Fitting a nanobody to an aromatic patch on RsfS

A surface that mixes aromatic rings with acidic side chains poses an awkward problem: a binder has to cover the oily parts while leaving the charges access to water or a polar partner. The site on the bacterial ribosomal silencing factor RsfS was such a surface, and the binder was a 123-residue nanobody. All structures and effects on binding here were a model's predictions, plausible guesses rather than measurements.

The target sequence: MDTLDKAKLCMKIILERKAVDPVLFEVGKLTSIADYFLIASGTSSRQVQAMANHLLKKMKEAGFRAYGLEGAEEGHWILVDYGDIVIHLFYQPFREFYDLEGLWVEAPRITIDHPDLDGDIP

The starting nanobody: QVQLQESGGGLVQPGGSLRLSCAASGFTFSSYIMSWVRQAPGEGREWVSDINKKGDNAFYADSVKGRFTIARDNVKNTLYLLMDSLKSDDTAVYYCARRDLARGFSLSGFDHWGQGTQVTVSS

Backbone model:
């Protein structure tokens, strides 16, 4: 599975738990940290924690383990590091405060053209 | 080159107040979230507060909430920490730090630190 397909899988998984305003940035030409950043919000710290737990479970079932996990105890800003992809899950006020997206305004945004990525599959 | 220089530390009695300053140079100060971090003797570093780029919003550690106020002056390139109602537990070296959001590590993502200023609250 290439890195973009892996990033799209992450996007699909968090949308199953009602991720708000997910954005995928192609950052590999701008930084050495990762190839992609996936940024999304939850409407509460508990929803952010639930999204992160679901992501970890589903990615493990697909054969991928996180190299790092930060912020899970509070659920304000959870970082899940898969190496080539880093996922940032925010409770919305914290997303606005840190404005991580402002650092990557020049990065290409990857458009997901599959409507089934906006939540749970019936 | 990035430089951060703290000042304003000292010895104060419990219940007292101090204002710390951090002079920044060598980078576009207003483009960065800035932080205060402290280290008590024999302890690890403890995050104290973050302030956003504009200076109009801030987060605080629970241990200082309601007593400390972070502020910045983007014209003078200076970060402040206003400390009221000081306690012996606030005794520490206080560091000015710059967040490196390019790495995506919010809780440990500081790329530059000042030299620190000692605050001692004697009981």
């Amino acid at each position: 599975m290439d890195t973009l397909d892996k990033a799209k899988l992450c996007m699909k998984i968090i949308l199953e738990r009602k991720a708000v305003d997910p954005v995928l940035f192609e950052v590999g030409k701008l930084t050495s940290i990762a190839d992609y950043f996936l940024i999304a919000s939850g409407t509460s710290s508990r929803q952010v924690q639930a999204m992160a737990n679901h992501l970890l479970k589903k990615m493990k079932e697909a054969g991928f383990r996180a190299y790092g996990l930060e912020g899970a105890e509070e659920g304000h800003w959870i970082l899940v590091d898969y190496g080539d992809i880093v996922i940032h899950l925010f409770y919305q006020p914290f997303r606005e405060f840190y404005d991580l997206e402002g650092l990557w305004v020049e990065a290409p945004r990857i458009t997901i053209d599959h409507p089934d990525l906006d939540g749970d599959i019936p | 080159q990035v430089q951060l220089q703290e000042s304003g530390g000292g010895l104060v009695q419990p219940g007292g107040s101090l204002r710390l300053s951090c002079a920044a140079s060598g980078f576009t100060f207003s483009s960065y979230i800035m932080s205060w971090v402290r280290q008590a003797p024999g302890e690890g570093r403890e995050w104290v507060s973050d302030i956003n780029k504009k200076g109009d919003n801030a987060f605080y550690a629970d241990s200082v909430k309601g007593r400390f106020t972070i502020a910045r002056d983007n014209v003078k390139n200076t970060l402040y920490l206003l400390m009221d109602s000081l306690k012996s537990d606030d005794t520490a070296v206080y560091y000015c730090a710059r967040r490196d959001l390019a790495r995506g590590f919010s809780l440990s993502g500081f790329d530059h630190w000042g030299q620190g200023t000692q605050v001692t609250v004697s009981s």

Numbering ran sequentially along each chain, not by an antibody scheme. At the start, the nanobody's CDR1 and CDR2 loops met the target's helical residues Phe94, Phe97 and Tyr98, while CDR3 reached target Ile33, Trp77, Tyr98, Leu103 and Trp104. At each step, a script made replacements in the best design so far, the incumbent.

Step 1 was I33V+F105R. The binder's Ile33, in CDR1, lay against target Phe97 and Tyr98, while Phe105 in CDR3 only grazed target Glu70 and Leu79. The predicted verdict was a gain, and both replacements were kept. Val33 held on to target Tyr98. Arg105 formed a salt bridge with target Glu74 and backbone-mediated hydrogen bonds with Glu70 and Trp77, and binder Tyr32 and Lys53 gained packing elsewhere. Arginine plausibly suited these acidic neighbors, but neither replacement could be credited alone.

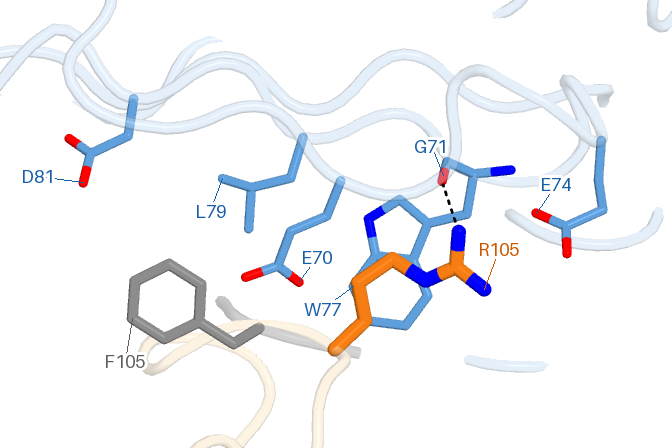
F105R, with the old side chain gray, the new one orange, and target residues including Glu70, Glu74 and Trp77 blue. These views use one predicted model apiece and draw its polar contacts as dashes; the description keeps to bonds found in a majority of the models.

Step 2 was F59Y+R105K. Phe59 in CDR2 touched target Phe94, Phe97 and Tyr98, and binder Arg105 engaged target Glu70, Glu74 and Trp77. The predicted call was little change, so the incumbent stayed. Tyr59 lost target Tyr98, while Lys105 kept the salt bridge. These conservative replacements probably preserved enough of the original chemistry.

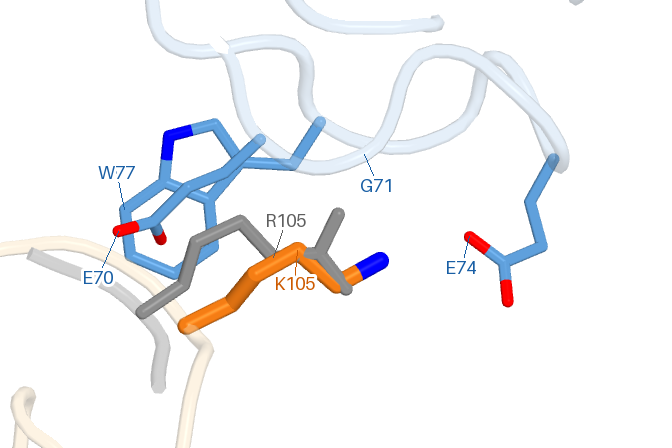
R105K beside target Glu70, Glu74 and Trp77.

Step 3, N52L, replaced a CDR2 asparagine resting on target Phe97. The computed effect on binding was strongly unfavorable. The nanobody could no longer be placed reliably, leaving no contacts to interpret. Asparagine's compact, polar amide may have mattered to the loop's shape.

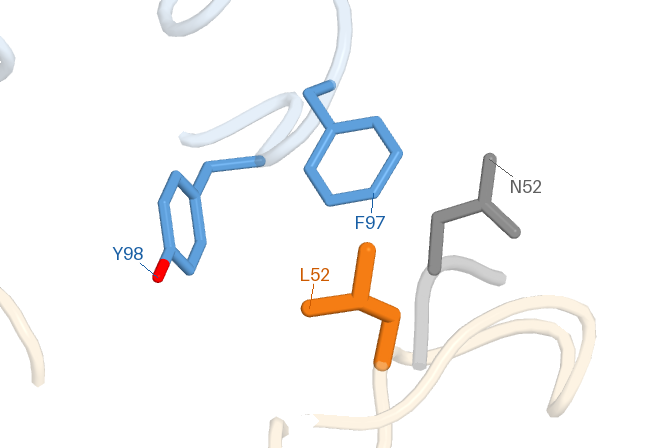
N52L near target Phe97 and Tyr98.

Step 4 was K53H+A102L. Lys53 in CDR2 held target Asp99 through a salt bridge and a hydrogen bond to its backbone, and Ala102 in CDR3 touched target Phe37 and Trp104. In the model, the pair appeared detrimental to binding. Leu102 added contact with target Ile33, but His53 let go of Asp99. Losing the charge pair was a plausible cause, though the bulkier leucine could have contributed.

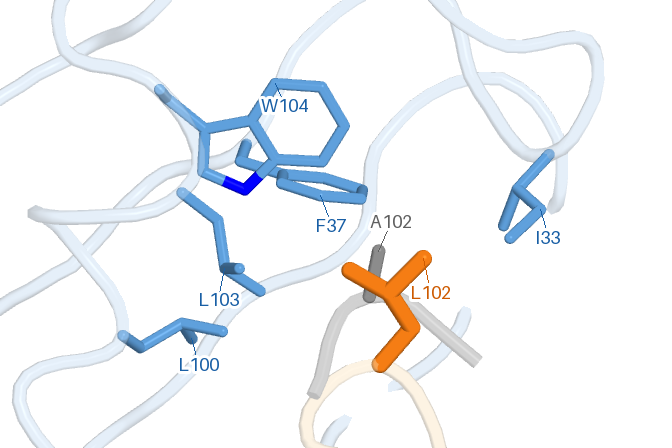
A102L among target Ile33, Phe37 and Trp104.

Step 5, L101F, changed a CDR3 leucine nestled against target Trp77, Tyr98, Leu100 and Leu103. According to the prediction, the variant bound about as well as the incumbent, which stayed. Phe101 lost target Leu103 and gained a backbone hydrogen bond to target His88, apparently an even trade.

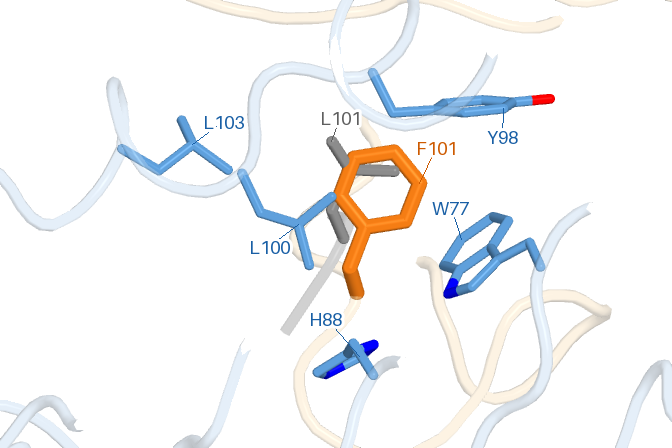
L101F with target Trp77, His88, Tyr98, Leu100 and Leu103.

Step 6, R105S, removed the arginine that reached target Glu70, Glu74 and Trp77. The predicted verdict was neutral, and arginine was retained. Ser105 touched only target Trp77. The salt bridge therefore seemed dispensable, a reason to doubt that it explained the gain in step 1.

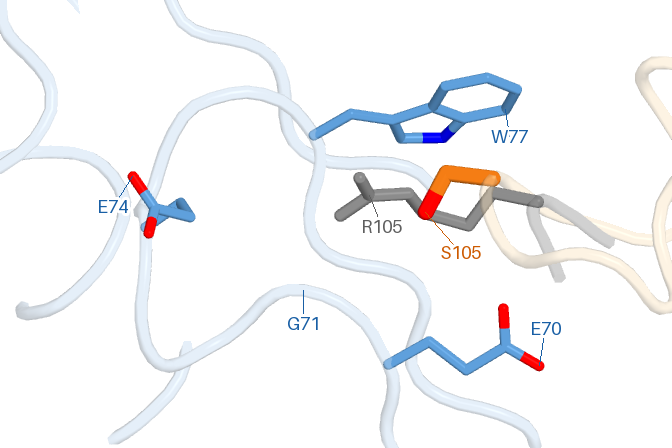
R105S next to target Glu70, Glu74 and Trp77.

Step 7, K53P, replaced the lysine paired with target Asp99. The predicted call was reduced binding. Pro53 merely brushed target Phe97, and the nanobody shifted, with its Leu107 picking up contacts to target Glu70 and Trp77. Proline has no charge and restricts the backbone, and either property could have hurt.

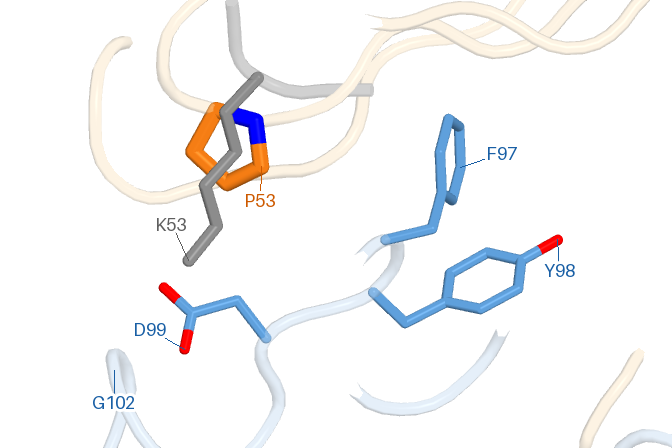
K53P near target Phe97, Tyr98 and Asp99.

Step 8, I51D, altered a CDR2 isoleucine that had only glancing contact with target Phe97. The computed effect on binding was unfavorable. Asp51 was just as peripheral, yet binder Arg105 lost its hydrogen bonds to target Glu70 and Trp77. This isoleucine usually points into a nanobody's core, so a charge there may have disturbed the loops indirectly.

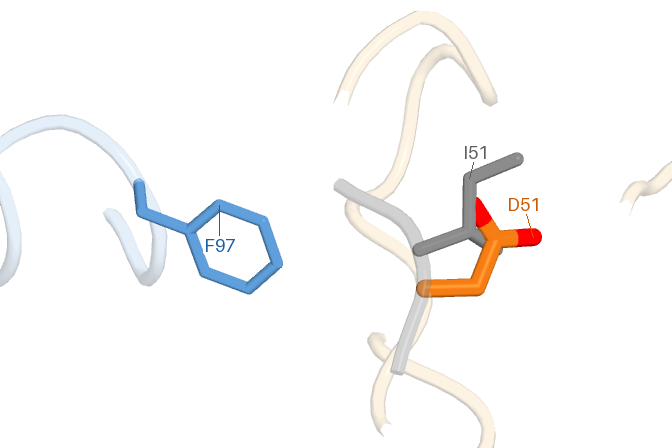
I51D with target Phe97.

Step 9, L101T, returned to the leucine lying against target Trp77, Tyr98, Leu100 and Leu103. It appeared beneficial to predicted binding, and the variant became the incumbent. Thr101 kept only Trp77 and Leu100 of those partners. The contacts alone did not explain the gain, though a smaller residue may have let CDR3 settle more comfortably.

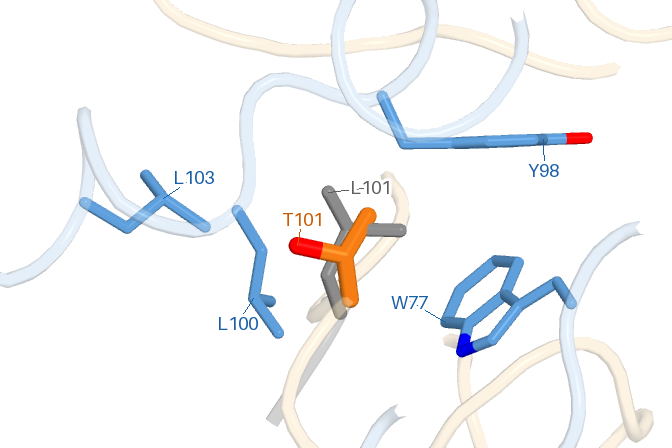
L101T among target Trp77, Tyr98, Leu100 and Leu103.

Step 10, K53R, exchanged the lysine on target Asp99 for another positive residue. According to the prediction, this variant bound worse than the incumbent. Arg53 kept the salt bridge and touched target Gly102, but lost the packing on Asp99 and the hydrogen bond to its backbone. Lysine's fit seemed to matter beyond its charge.

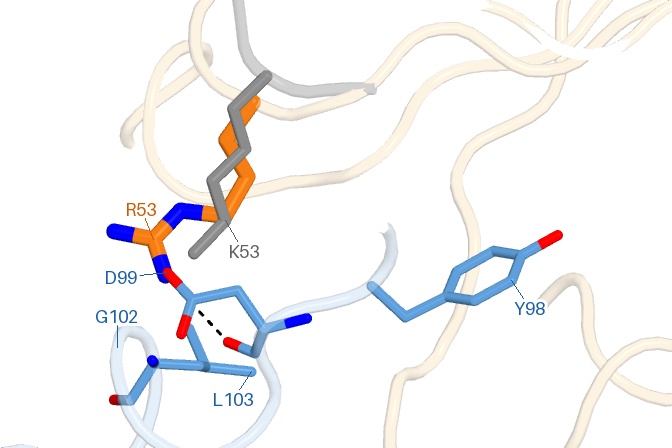
K53R beside target Asp99 and Gly102.

Step 11, R99K, changed a CDR3 arginine that leaned on target Tyr98. The predicted verdict was a loss. Lys99 scarcely reached the ring, and binder Arg105 lost its salt bridge and its packing on target Trp77. Arginine's broad, flat tip probably suited the aromatic neighbor better than lysine's small amine.

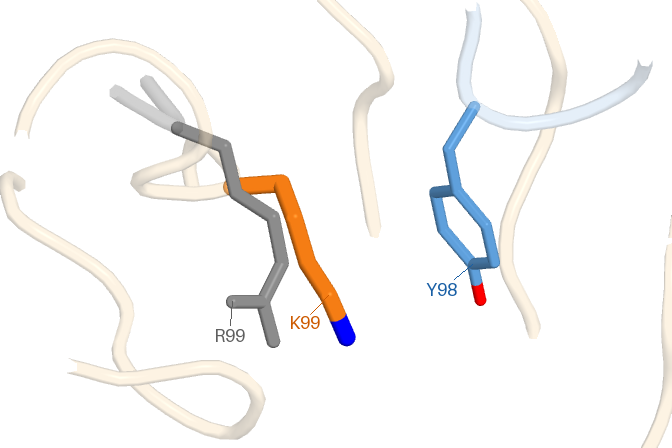
R99K next to target Tyr98.

Step 12, N52F, put a ring in place of the asparagine touching target Phe97. The predicted call was sharply reduced binding, again with no trustworthy placement of the nanobody. Together with the leucine result, this suggested that the position tolerated larger hydrophobic side chains poorly, despite facing a phenylalanine.

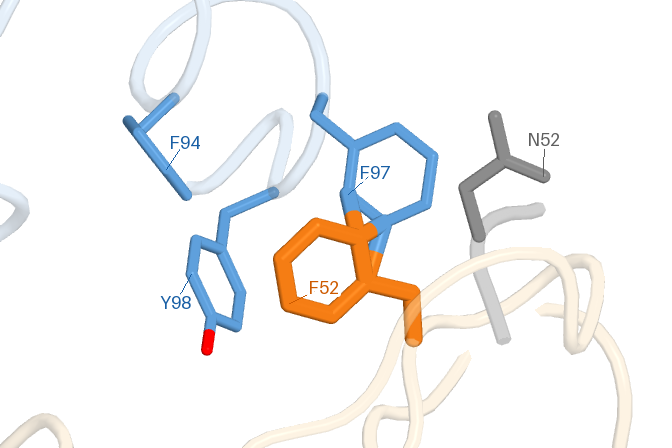
N52F near target Phe94, Phe97 and Tyr98.

Step 13 was T101V+F110L, both in CDR3. Thr101 touched target Trp77 and Leu100, while Phe110 had no lasting contact with the target. The computed effect on binding was neutral, and neither replacement was kept. Val101 recovered target Tyr98 and Leu103, and Leu110 stayed unengaged. Extra packing at position 101 seemed to buy little, unless the two replacements offset each other.

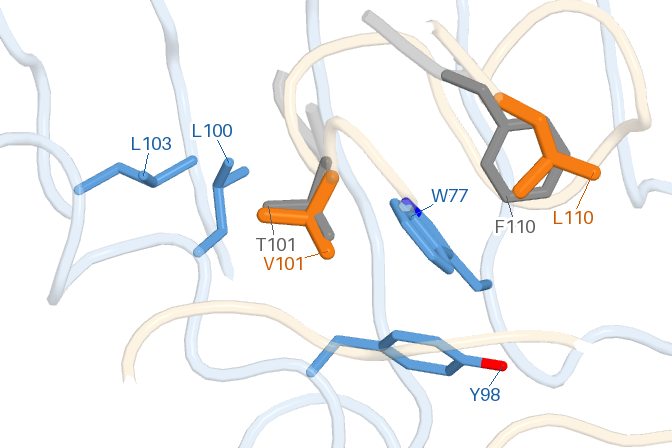
T101V+F110L with target Trp77, Tyr98, Leu100 and Leu103.

Step 14 repeated K53P, now alongside Thr101, with the lysine still holding target Asp99. In the model, it appeared detrimental to binding. Pro53 only skimmed target Phe97 and Asp99. Every replacement tried here had lost the hydrogen bond to the Asp99 backbone, making that a likely shared cost.

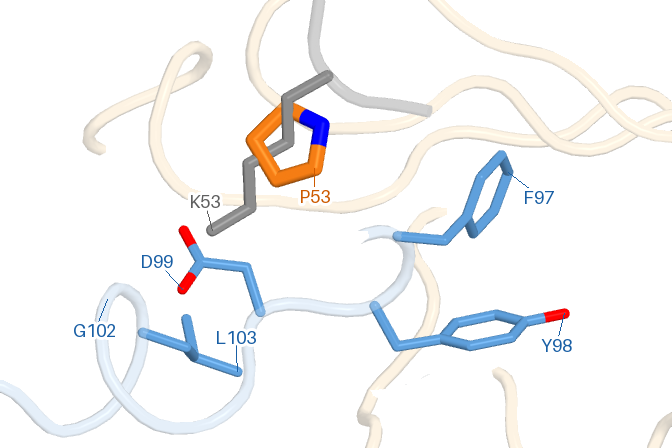
K53P beside target Phe97, Asp99 and Gly102.

Step 15, T101G, removed the side chain touching target Trp77 and Leu100. According to the prediction, the variant bound better than the incumbent, and it took over. Gly101 traded that packing for a backbone hydrogen bond to target Trp104. Glycine's small size and flexibility probably let the main chain approach, consistent with the earlier preference for threonine over leucine.

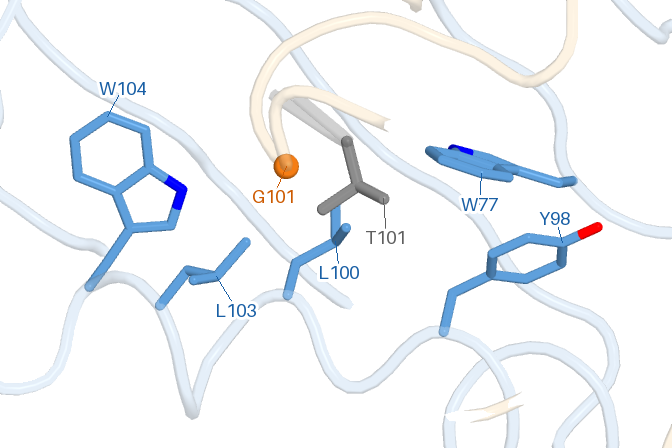
T101G among target Trp77, Leu100 and Trp104.

Step 16 was G104L+R105G. Gly104 in CDR3 lightly touched target Glu70, Trp77 and Leu79. Binder Arg105 by then lay against target Trp77 and Tyr98 and hydrogen-bonded to the latter. The predicted verdict was a large loss. Both new residues made only faint contact, binder Arg99 left target Tyr98, and Gly101 lost its hydrogen bond. Moving a glycine along the loop may have reshaped it, but the two replacements could not be judged separately.

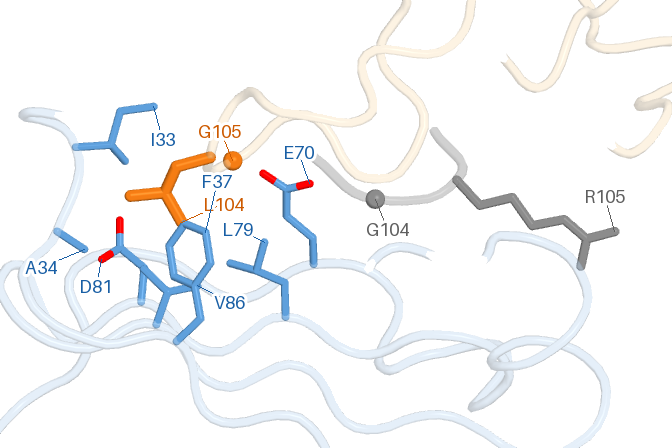
G104L+R105G near target Glu70 and Leu79, with the old binder laid onto the new pose.

The best design was the one from step 15, carrying I33V+L101G+F105R relative to the start. It was predicted to bind far better than the starting nanobody, with moderate confidence in the modelled interface.

Its sequence: QVQLQESGGGLVQPGGSLRLSCAASGFTFSSYVMSWVRQAPGEGREWVSDINKKGDNAFYADSVKGRFTIARDNVKNTLYLLMDSLKSDDTAVYYCARRDGARGRSLSGFDHWGQGTQVTVSS

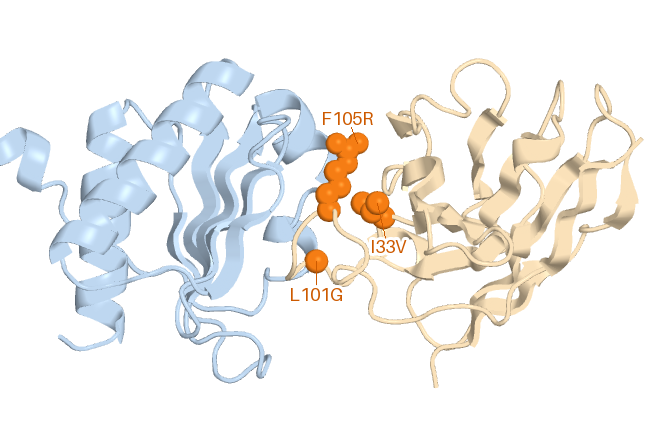
The whole final complex, with the target pale blue, the binder pale orange, and side chains that differ from the start as orange spheres.

The predictions favored a binder that surrounded target Phe97 and Tyr98 with mixed chemistry: hydrophobic Val33 and Phe59, polar Asp50, Asn52 and Asn57, and Arg99. They preferred lysine at binder position 53, where it engaged both the charge and the backbone of target Asp99. In CDR3 they favored a small residue at 101, with glycine the best of those tried. Position 105 was more forgiving, as arginine, lysine and serine all kept contact with target Trp77.

The changes to avoid in the binder, on the same predictions, were larger hydrophobic residues at 52, aspartate at 51, G104L together with R105G, and even charge-preserving swaps at 53 and 99. For all the aromatic surface on this target, the model seemed to reward a precise fit more than added hydrophobic bulk.